# Mutating a minibinder against a Vigna phytocyanin domain

The surface under review is a patch of strands and adjoining loops on a phytocyanin domain-containing protein from Vigna, with charged, polar and hydrophobic side chains close together. The partner is a 72-residue helical minibinder. None of these binders has been made or assayed, so every structure and binding effect is a prediction.

Target: MLVLCSDMAHATNYVVGGRDGWSTNASSWSGKVFKTGDKLLFVYDATKHNVVVVDQGGYNSCSAPAGSKTYQTGHDYIQLLKGLSYFISSFPGDCQAGTKFSCTAL

Starting binder: DKKEIKEMLRYIYYMLDKMFNDAEVMYVEVFRELKKEKPGSYEAKILKKILKELDKLMKILEKAKKIVKKLL

A model of the two together, with the target as the first chain:
């Protein structure tokens, strides 16, 4: 059941990569500045991608340490915390091909 | 003065961008609901109409953003 939620705290929801979704074009979105509490929506074919929260080292090396928080539903809302955030797909070749995203929430 | 107008235009650009991103989220969510409906059903027809209008809205917002950006 879809429930409409009013976002009165100046937070905005963003589809990462726009209508192209979470794909090799997602890295072109990197560097956007958001606000704490904004939500990122990752939309993708879950048989081909996932979303892994990593640190800067994992982002740069396209690696996800064991225990990294991982989303695999194909339709994932992730709320931003203040500071730097880094996301990759850990599927083979994905991150290297551009399925990665970084941002700052102020 | 010119400084105040520039600040106003930056705010307008920000608000247009926010509207665009909200419209994109709505589009994705409506499309997801459409995929659950039987083709040709009343519900599917309504959801398709909503998608068409959201697409128009996003195009208008992109155009408005470009105009404001040229003035910055």
């Amino acid at each position: 059941m879809l429930v409409l939620c009013s976002d009165m705290a100046h937070a905005t929801n963003y589809v990462v990569g726009g209508r192209d979704g979470w794909s090799t074009n997602a890295s072109s979105w990197s560097g956007k500045v958001f606000k704490t509490g904004d939500k990122l929506l990752f939309v993708y074919d879950a048989t081909k991608h996932n979303v892994v929260v990593v640190d800067q080292g994992g982002y740069n090396s396209c690696s996800a340490p064991a225990g990294s928080k991982t989303y695999q539903t194909g339709h994932d809302y992730i709320q931003l915390l203040k500071g730097l955030s880094y996301f990759i797909s850990s599927f083979p070749g994905d991150c290297q091909a551009g399925t990665k995203f970084s941002c700052t929430a102020l | 003065d010119k400084k105040e107008i520039k600040e106003m235009l930056r705010y307008i650009y920000y608000m247009l961008d926010k509207m665009f991103n909200d419209a994109e989220v709505m589009y994705v969510e409506v499309f997801r609901e459409l995929k659950k409906e039987k083709p040709g059903s009343y519900e599917a027809k309504i959801l398709k109409k909503i998608l068409k209008e959201l697409d128009k809205l996003m195009k208008i917002l992109e155009k408005a953003k470009k105009i404001v950006k040229k003035l910055l």

The start is the initial running best and has no reliable docked pose. Mutations lie in the binder's first helix unless stated otherwise.

## Step 1: Y to D at position 14, V to A at position 25

Without a pose, neither Y14 nor V25 of the binder has known partners. Once these mutations are introduced, the predicted interaction weakens. The variant also fails to dock reliably, so contacts offer no explanation.

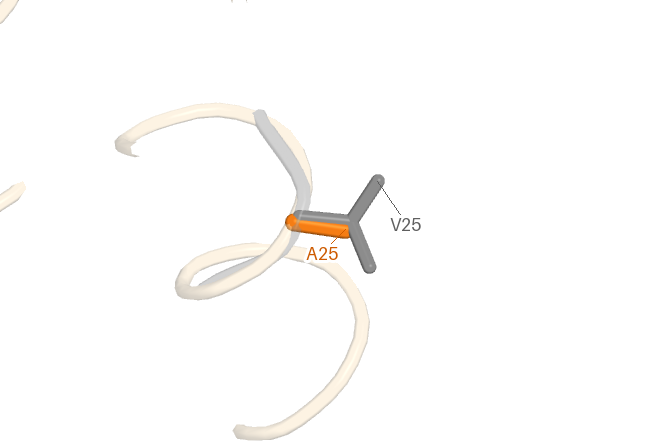
V to A at position 25, with the old binder laid onto the new pose, the old side chain gray, the new one orange and no target residue (blue in close-ups) near enough to draw. In every panel, a dashed line is a polar contact in that particular model; the text goes by what most predictions agree on, which may be fewer bonds.

## Step 2: E to A at position 24, E to Y at position 29

Neither binder glutamate has assignable contacts. Relative to the running best, removing these charges reduces predicted binding. The placement remains uncertain, and neither mutation can be singled out.

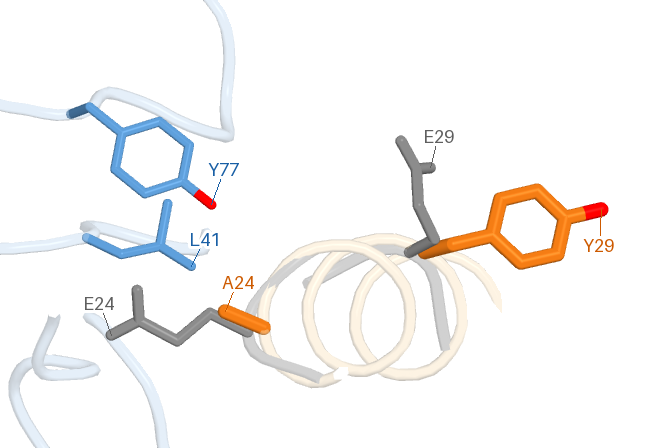
E to A at position 24 and E to Y at position 29, with the old binder laid onto the new pose beside target L41 and Y77.

## Step 3: V to A at position 25, Y to W at position 27

Binder V25 and Y27 likewise have no defined partners. Predicted binding improves, and this variant becomes the running best. A credible pose appears, with binder A25 against target N13 and W27 grazing target R19. The smaller alanine may let the helix approach while the larger ring reaches the loop, though this step cannot separate their effects.

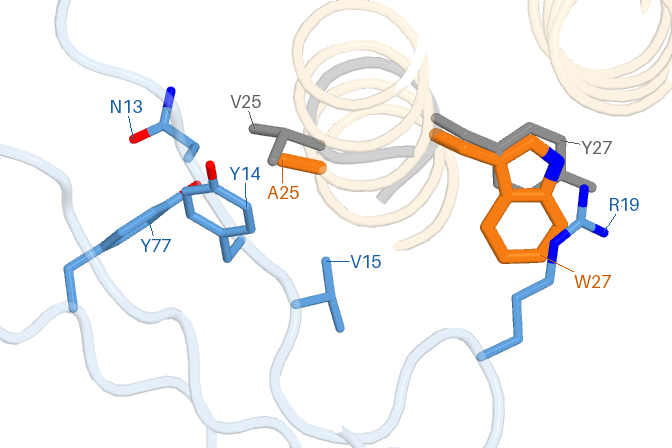
V to A at position 25 and Y to W at position 27, near target N13, Y14, V15, R19 and Y77.

## Step 4: D to S at position 17, E to Q at position 29

Binder D17 forms a salt bridge with target K32, while E29 hydrogen-bonds to target H75 and Y77 and rests against the latter. The mutations leave a much weaker predicted binder with no dependable pose. Each removes a carboxylate from a polar contact, so either could be responsible.

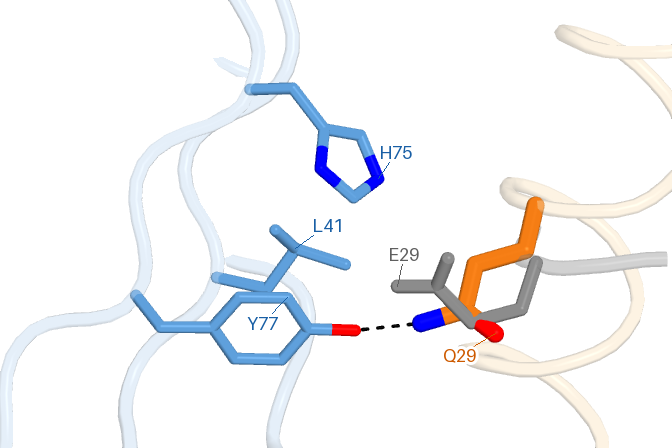
E to Q at position 29, near target L41, H75 and Y77.

## Step 5: E to K at position 24

Binder E24 lies against target V15, G18 and R19 and hydrogen-bonds to the R19 backbone. The prediction classes this mutation as strongly affinity-reducing. Reliable docking is lost, plausibly because lysine cannot accept that bond and brings positive charge toward the arginine.

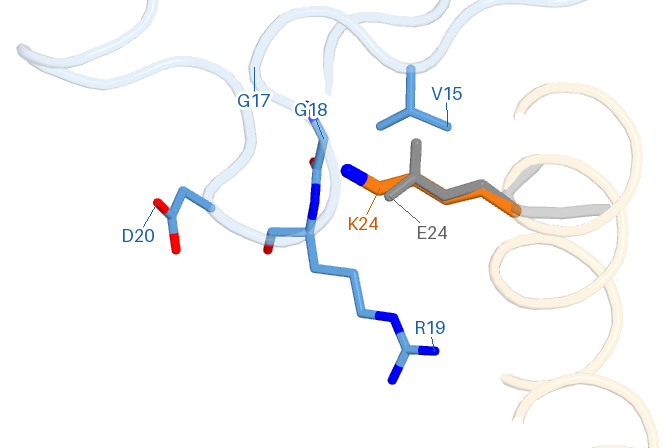
E to K at position 24, laid onto the earlier pose near target V15, G18, R19 and D20.

## Step 6: E to F at position 4

Binder E4 has no persistent target contact. With phenylalanine introduced, the predicted interaction stays about the same, and the running best stands. F4 finds no lasting partner either, suggesting a site outside the interface, although binder K18 gains a hydrogen bond to the target H10 backbone.

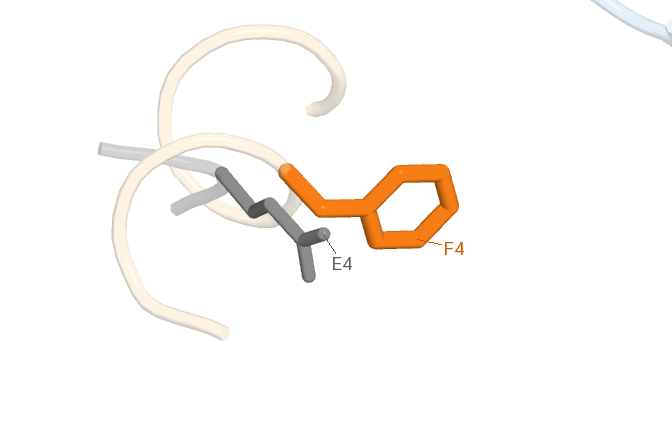
E to F at position 4, with no target residue near enough to draw.

## Step 7: E to S at position 24

Binder E24 again starts against target V15, G18 and R19. Serine sharply reduces predicted binding relative to the running best, and no pose holds. Since serine is neutral, repulsion cannot be the whole problem here; glutamate's reach and carboxylate probably matter in themselves.

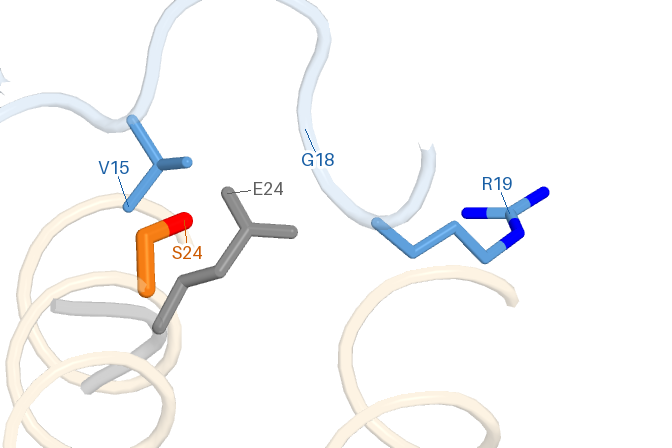
E to S at position 24, near target V15, G18 and R19.

## Step 8: W to Y at position 27

Binder W27 only brushes target R19. In predicted binding, the tyrosine revertant is severely impaired. Docking becomes unreliable, so A25 without the tryptophan is insufficient. The broad indole may steady the arginine, but so light a contact hardly explains the size of the effect.

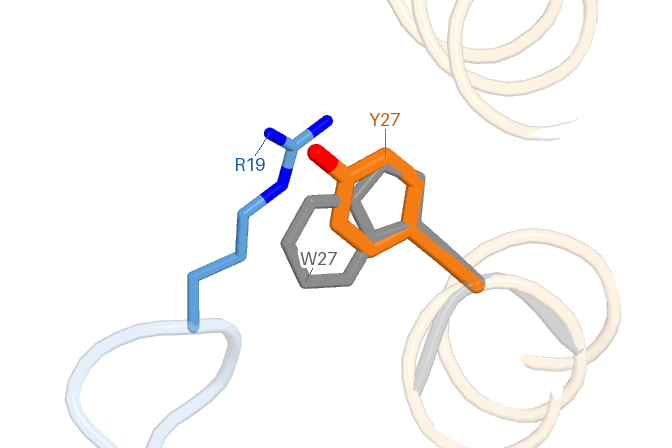
W to Y at position 27, laid onto the earlier pose beside target R19.

## Step 9: R to N at position 32

Binder R32 leans on target H75. Asparagine leaves a far weaker predicted binder, without a trustworthy pose. It may be too short to reach the histidine, and it also favors helices less than arginine does.

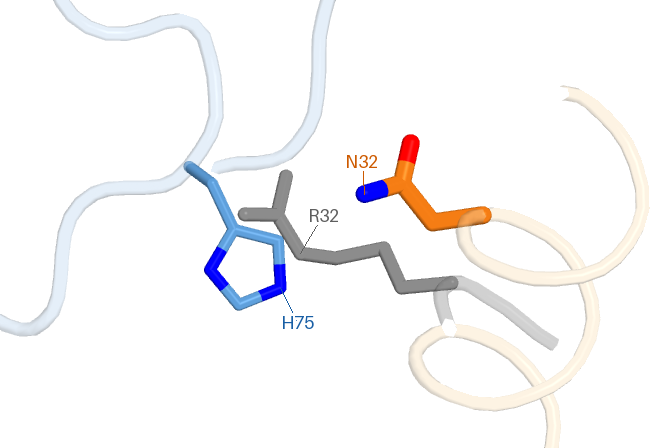
R to N at position 32, beside target H75.

## Step 10: E to V at position 4, M to D at position 58

Binder E4 has no lasting partner, while M58, in the second helix, rests on target R19. The pair is classed as roughly affinity-neutral in the prediction and is not kept.

V4 remains unengaged. Binder D58 and E24 form salt bridges with target R19, and binder D22 gains a hydrogen bond to target N13. However, binder D17 loses its bridge to target K32, and E24 leaves target V15 and G18. Gains and losses may cancel.

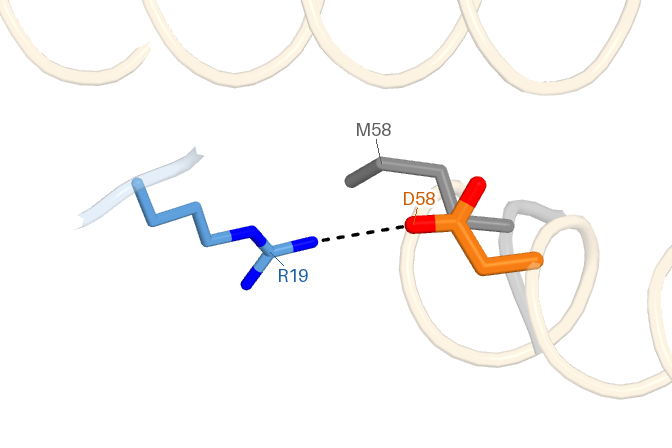
M to D at position 58, beside target R19.

## Step 11: E to S at position 29

Binder E29 hydrogen-bonds to target H75 and Y77. Once serine replaces it, the predicted interaction weakens greatly and the pose becomes uncertain. Together with step 4, this suggests a need for a long, charged acceptor, though glutamine is never tried alone.

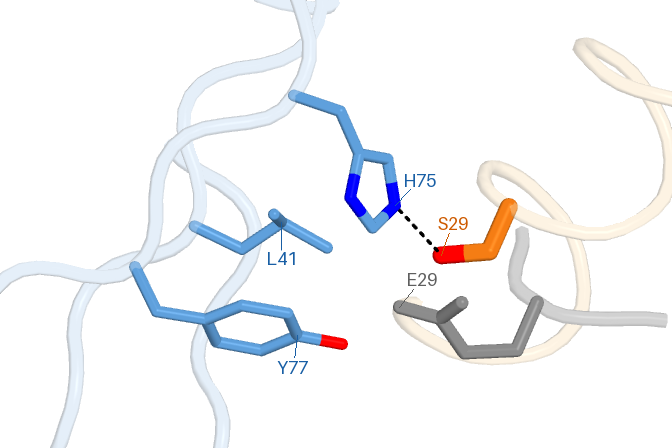
E to S at position 29, near target L41, H75 and Y77.

## Step 12: K to R at position 18

Binder K18 hydrogen-bonds to target T12. Arginine improves predicted binding and joins the running best. R18 keeps that bond, packs against T12, bonds to the target H10 backbone and forms a salt bridge with target D38. Its branched guanidinium can probably serve more partners at once than lysine's amine. Elsewhere, binder Y14 settles against target K35, while E24 leaves target V15.

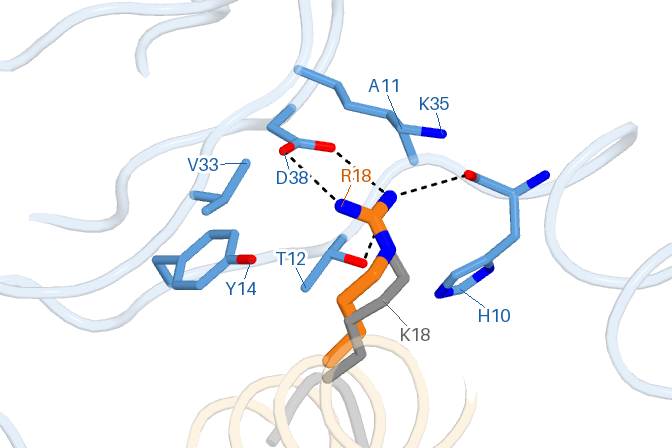
K to R at position 18, near target H10, T12, K35 and D38.

## Step 13: D to I at position 17

Binder D17 pairs with target K32. Predicted binding of the isoleucine variant is badly impaired, and no reliable pose remains. Like serine in step 4, isoleucine cannot balance the lysine's charge, which points to the salt bridge as an anchor.

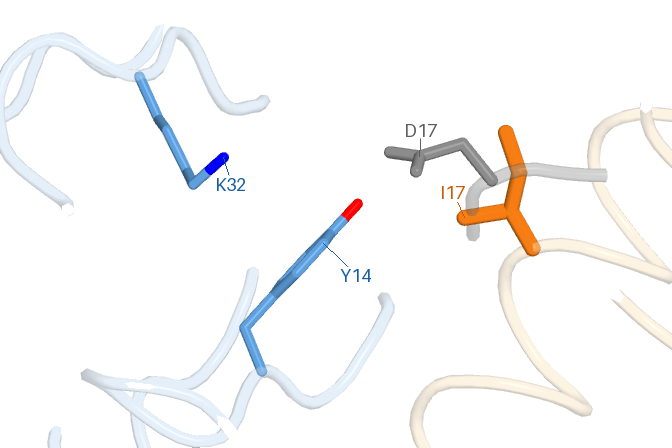
D to I at position 17, near target Y14 and K32.

## Step 14: M to Q at position 58

On the binder's second helix, M58 now makes only glancing contact with target R19. Glutamine gives a stronger predicted binder and is carried forward.

Q58 hydrogen-bonds to target R19, while binder E24 forms a salt bridge with that arginine and regains target V15. E24 leaves target G18, and binder R32 loses a hydrogen bond to target H75. Glutamine probably helps by offering an acceptor at about methionine's length; the shorter aspartate in step 10 came with losses that included the K32 bridge.

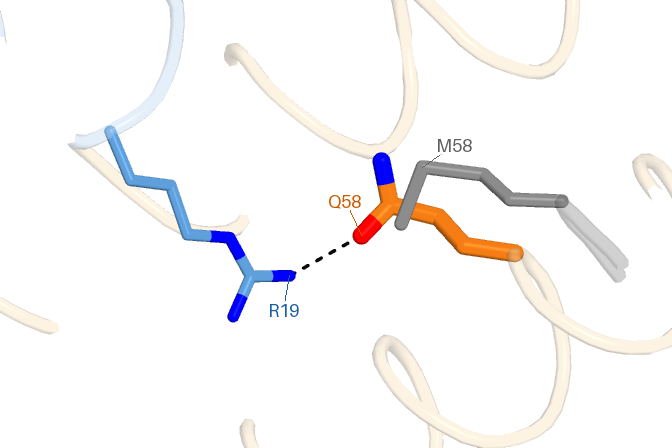
M to Q at position 58, beside target R19.

## Step 15: V to L at position 28

Binder V28 sits against target V15. The prediction classes leucine as affinity-reducing, so valine stays. L28 still touches V15, and binder E24 gains contact with target G18 and the R19 backbone. These contacts do not explain the decline, though leucine may fit the space less well.

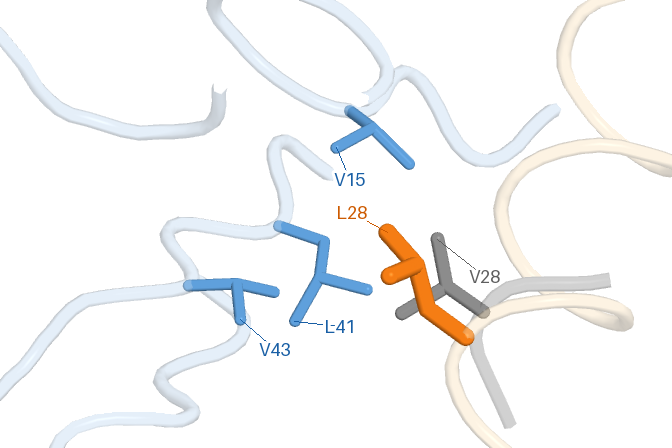
V to L at position 28, near target V15, L41 and V43.

## Step 16: E to I at position 24

Binder E24 lies along target V15 and R19, forming a salt bridge with the latter. With isoleucine in place, the predicted interaction weakens drastically. I24 packs against target V15 and G18 but abandons R19. Binder D22 loses a hydrogen bond to target N13, while R32 regains one to target H75. As with lysine and serine, the missing carboxylate is the likely cause, and packing does not compensate.

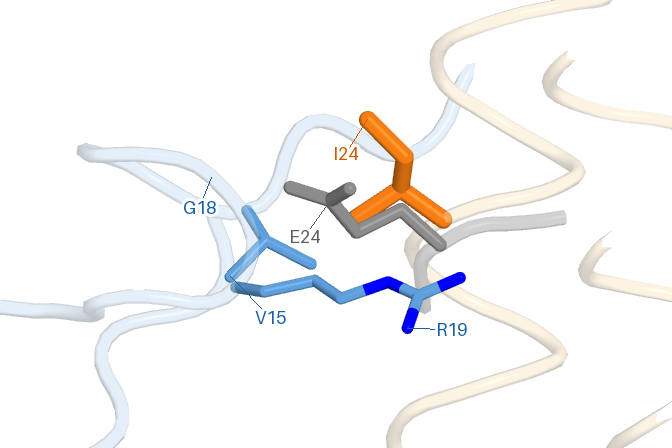
E to I at position 24, near target V15, G18 and R19.

## Step 17: D to N at position 22, R to Y at position 32

Binder D22 rests on target T12 and hydrogen-bonds to the backbone and side chain of target N13; binder R32 contacts target H75. Relative to the running best, the pair reduces predicted binding. N22 keeps the packing and backbone bond but loses the side-chain bond, Y32 still meets H75, and binder E24 shifts from target V15 to G18. The lost bond may matter, but neither mutation is isolated.

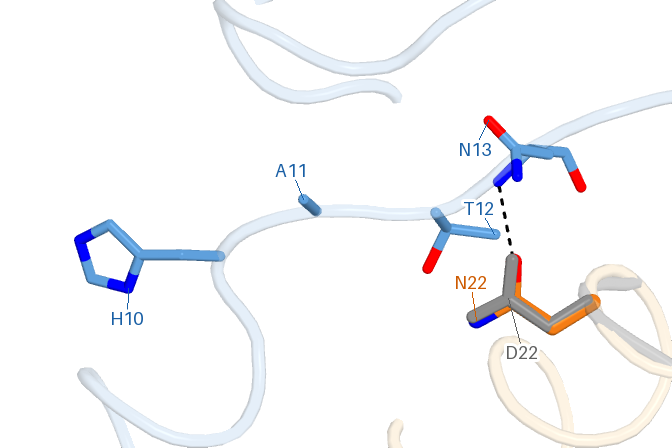
D to N at position 22, near target H10, A11, T12 and N13.

## Step 18: R to I at position 18, Q to R at position 58

Binder R18 engages target H10, T12 and D38, and Q58 in the second helix bonds to target R19. Predicted binding is greatly impaired in this variant.

I18 merely packs against target H10, R58 brings like charge close to target R19, and binder E24 stops packing on V15 and R19. New hydrogen bonds from binder Y14 to target K35 and binder D22 to target H10 evidently cannot compensate. Both the lost polar network and the repulsion are plausible causes.

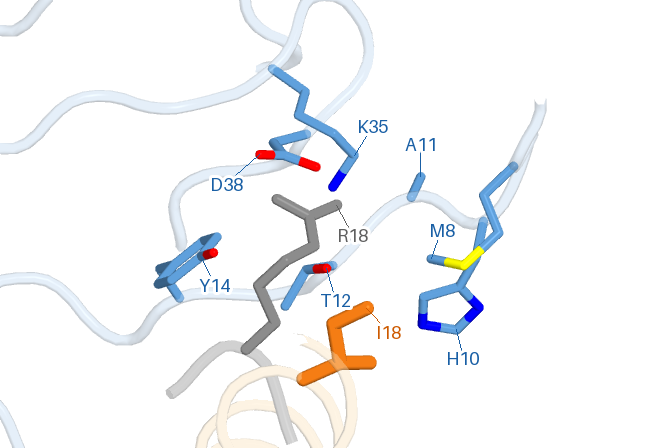
R to I at position 18, near target H10, T12, K35 and D38.

## Step 19: Y to D at position 14

Binder Y14 lies against target V33 and K35. Aspartate yields a stronger predicted binder and is kept. D14 forms a salt bridge with K35, and binder R18 now packs against that lysine despite their like charges, which the aspartate may offset. The same mutation was part of the weaker predicted variant in step 1, so its benefit probably depends on an established pose.

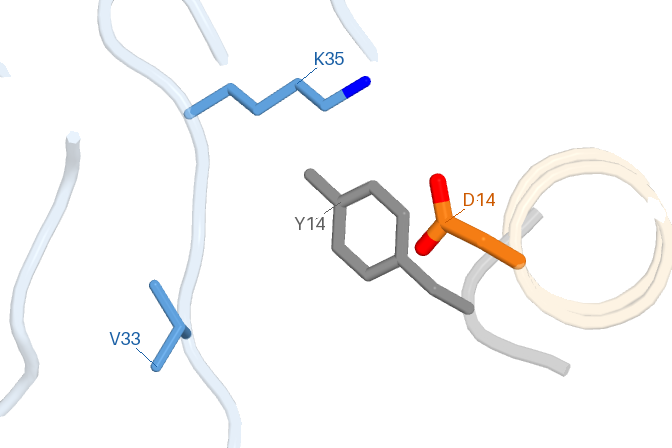
Y to D at position 14, near target V33 and K35.

## The resulting design

The overall best comes from step 19 and carries binder D14, R18, A25, W27 and Q58. Its predicted binding is far better than the start's, and its interface is modelled with confidence.

Final binder: DKKEIKEMLRYIYDMLDRMFNDAEAMWVEVFRELKKEKPGSYEAKILKKILKELDKLQKILEKAKKIVKKLL

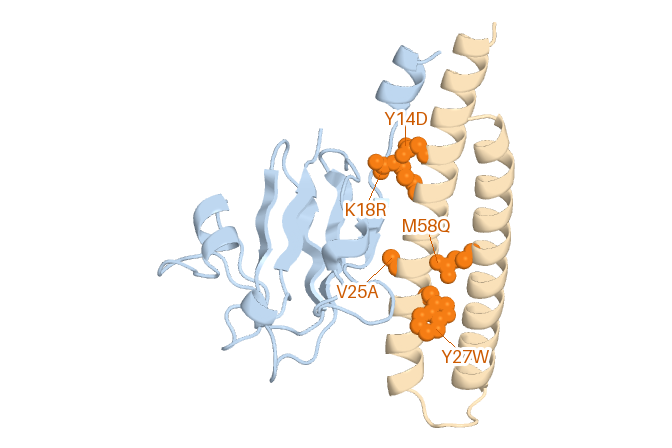
The final complex, with the target pale blue, the binder pale orange and side chains that differ from the start as orange spheres.

## What this target wants

The predictions favor a first helix that presents acids to the target's basic loop residues: binder D14 to K35, D17 to K32 and E24 to R19. Target R19 is further surrounded by the binder's large aromatic W27 and, from the second helix, D55 and the neutral acceptor Q58.

Along the strands, they favor binder R18 reaching target T12 and D38, D22 bonding to target N13, and a compact V28 against target V15 and L41. Binder E29 supplies an acceptor for target H75 and Y77, with the long R32 against H75. Binder Y11 on target C5 and N21 on target Y14 also make contact but are never varied, and the small A25 is never isolated.

The predictions argue against removing the acids at binder positions 17, 24 or 29, returning to tyrosine at 27, enlarging 28 to leucine or shortening 32 to asparagine. Positive charge near target R19 also looks unfavorable, while changing position 4 appears to offer little.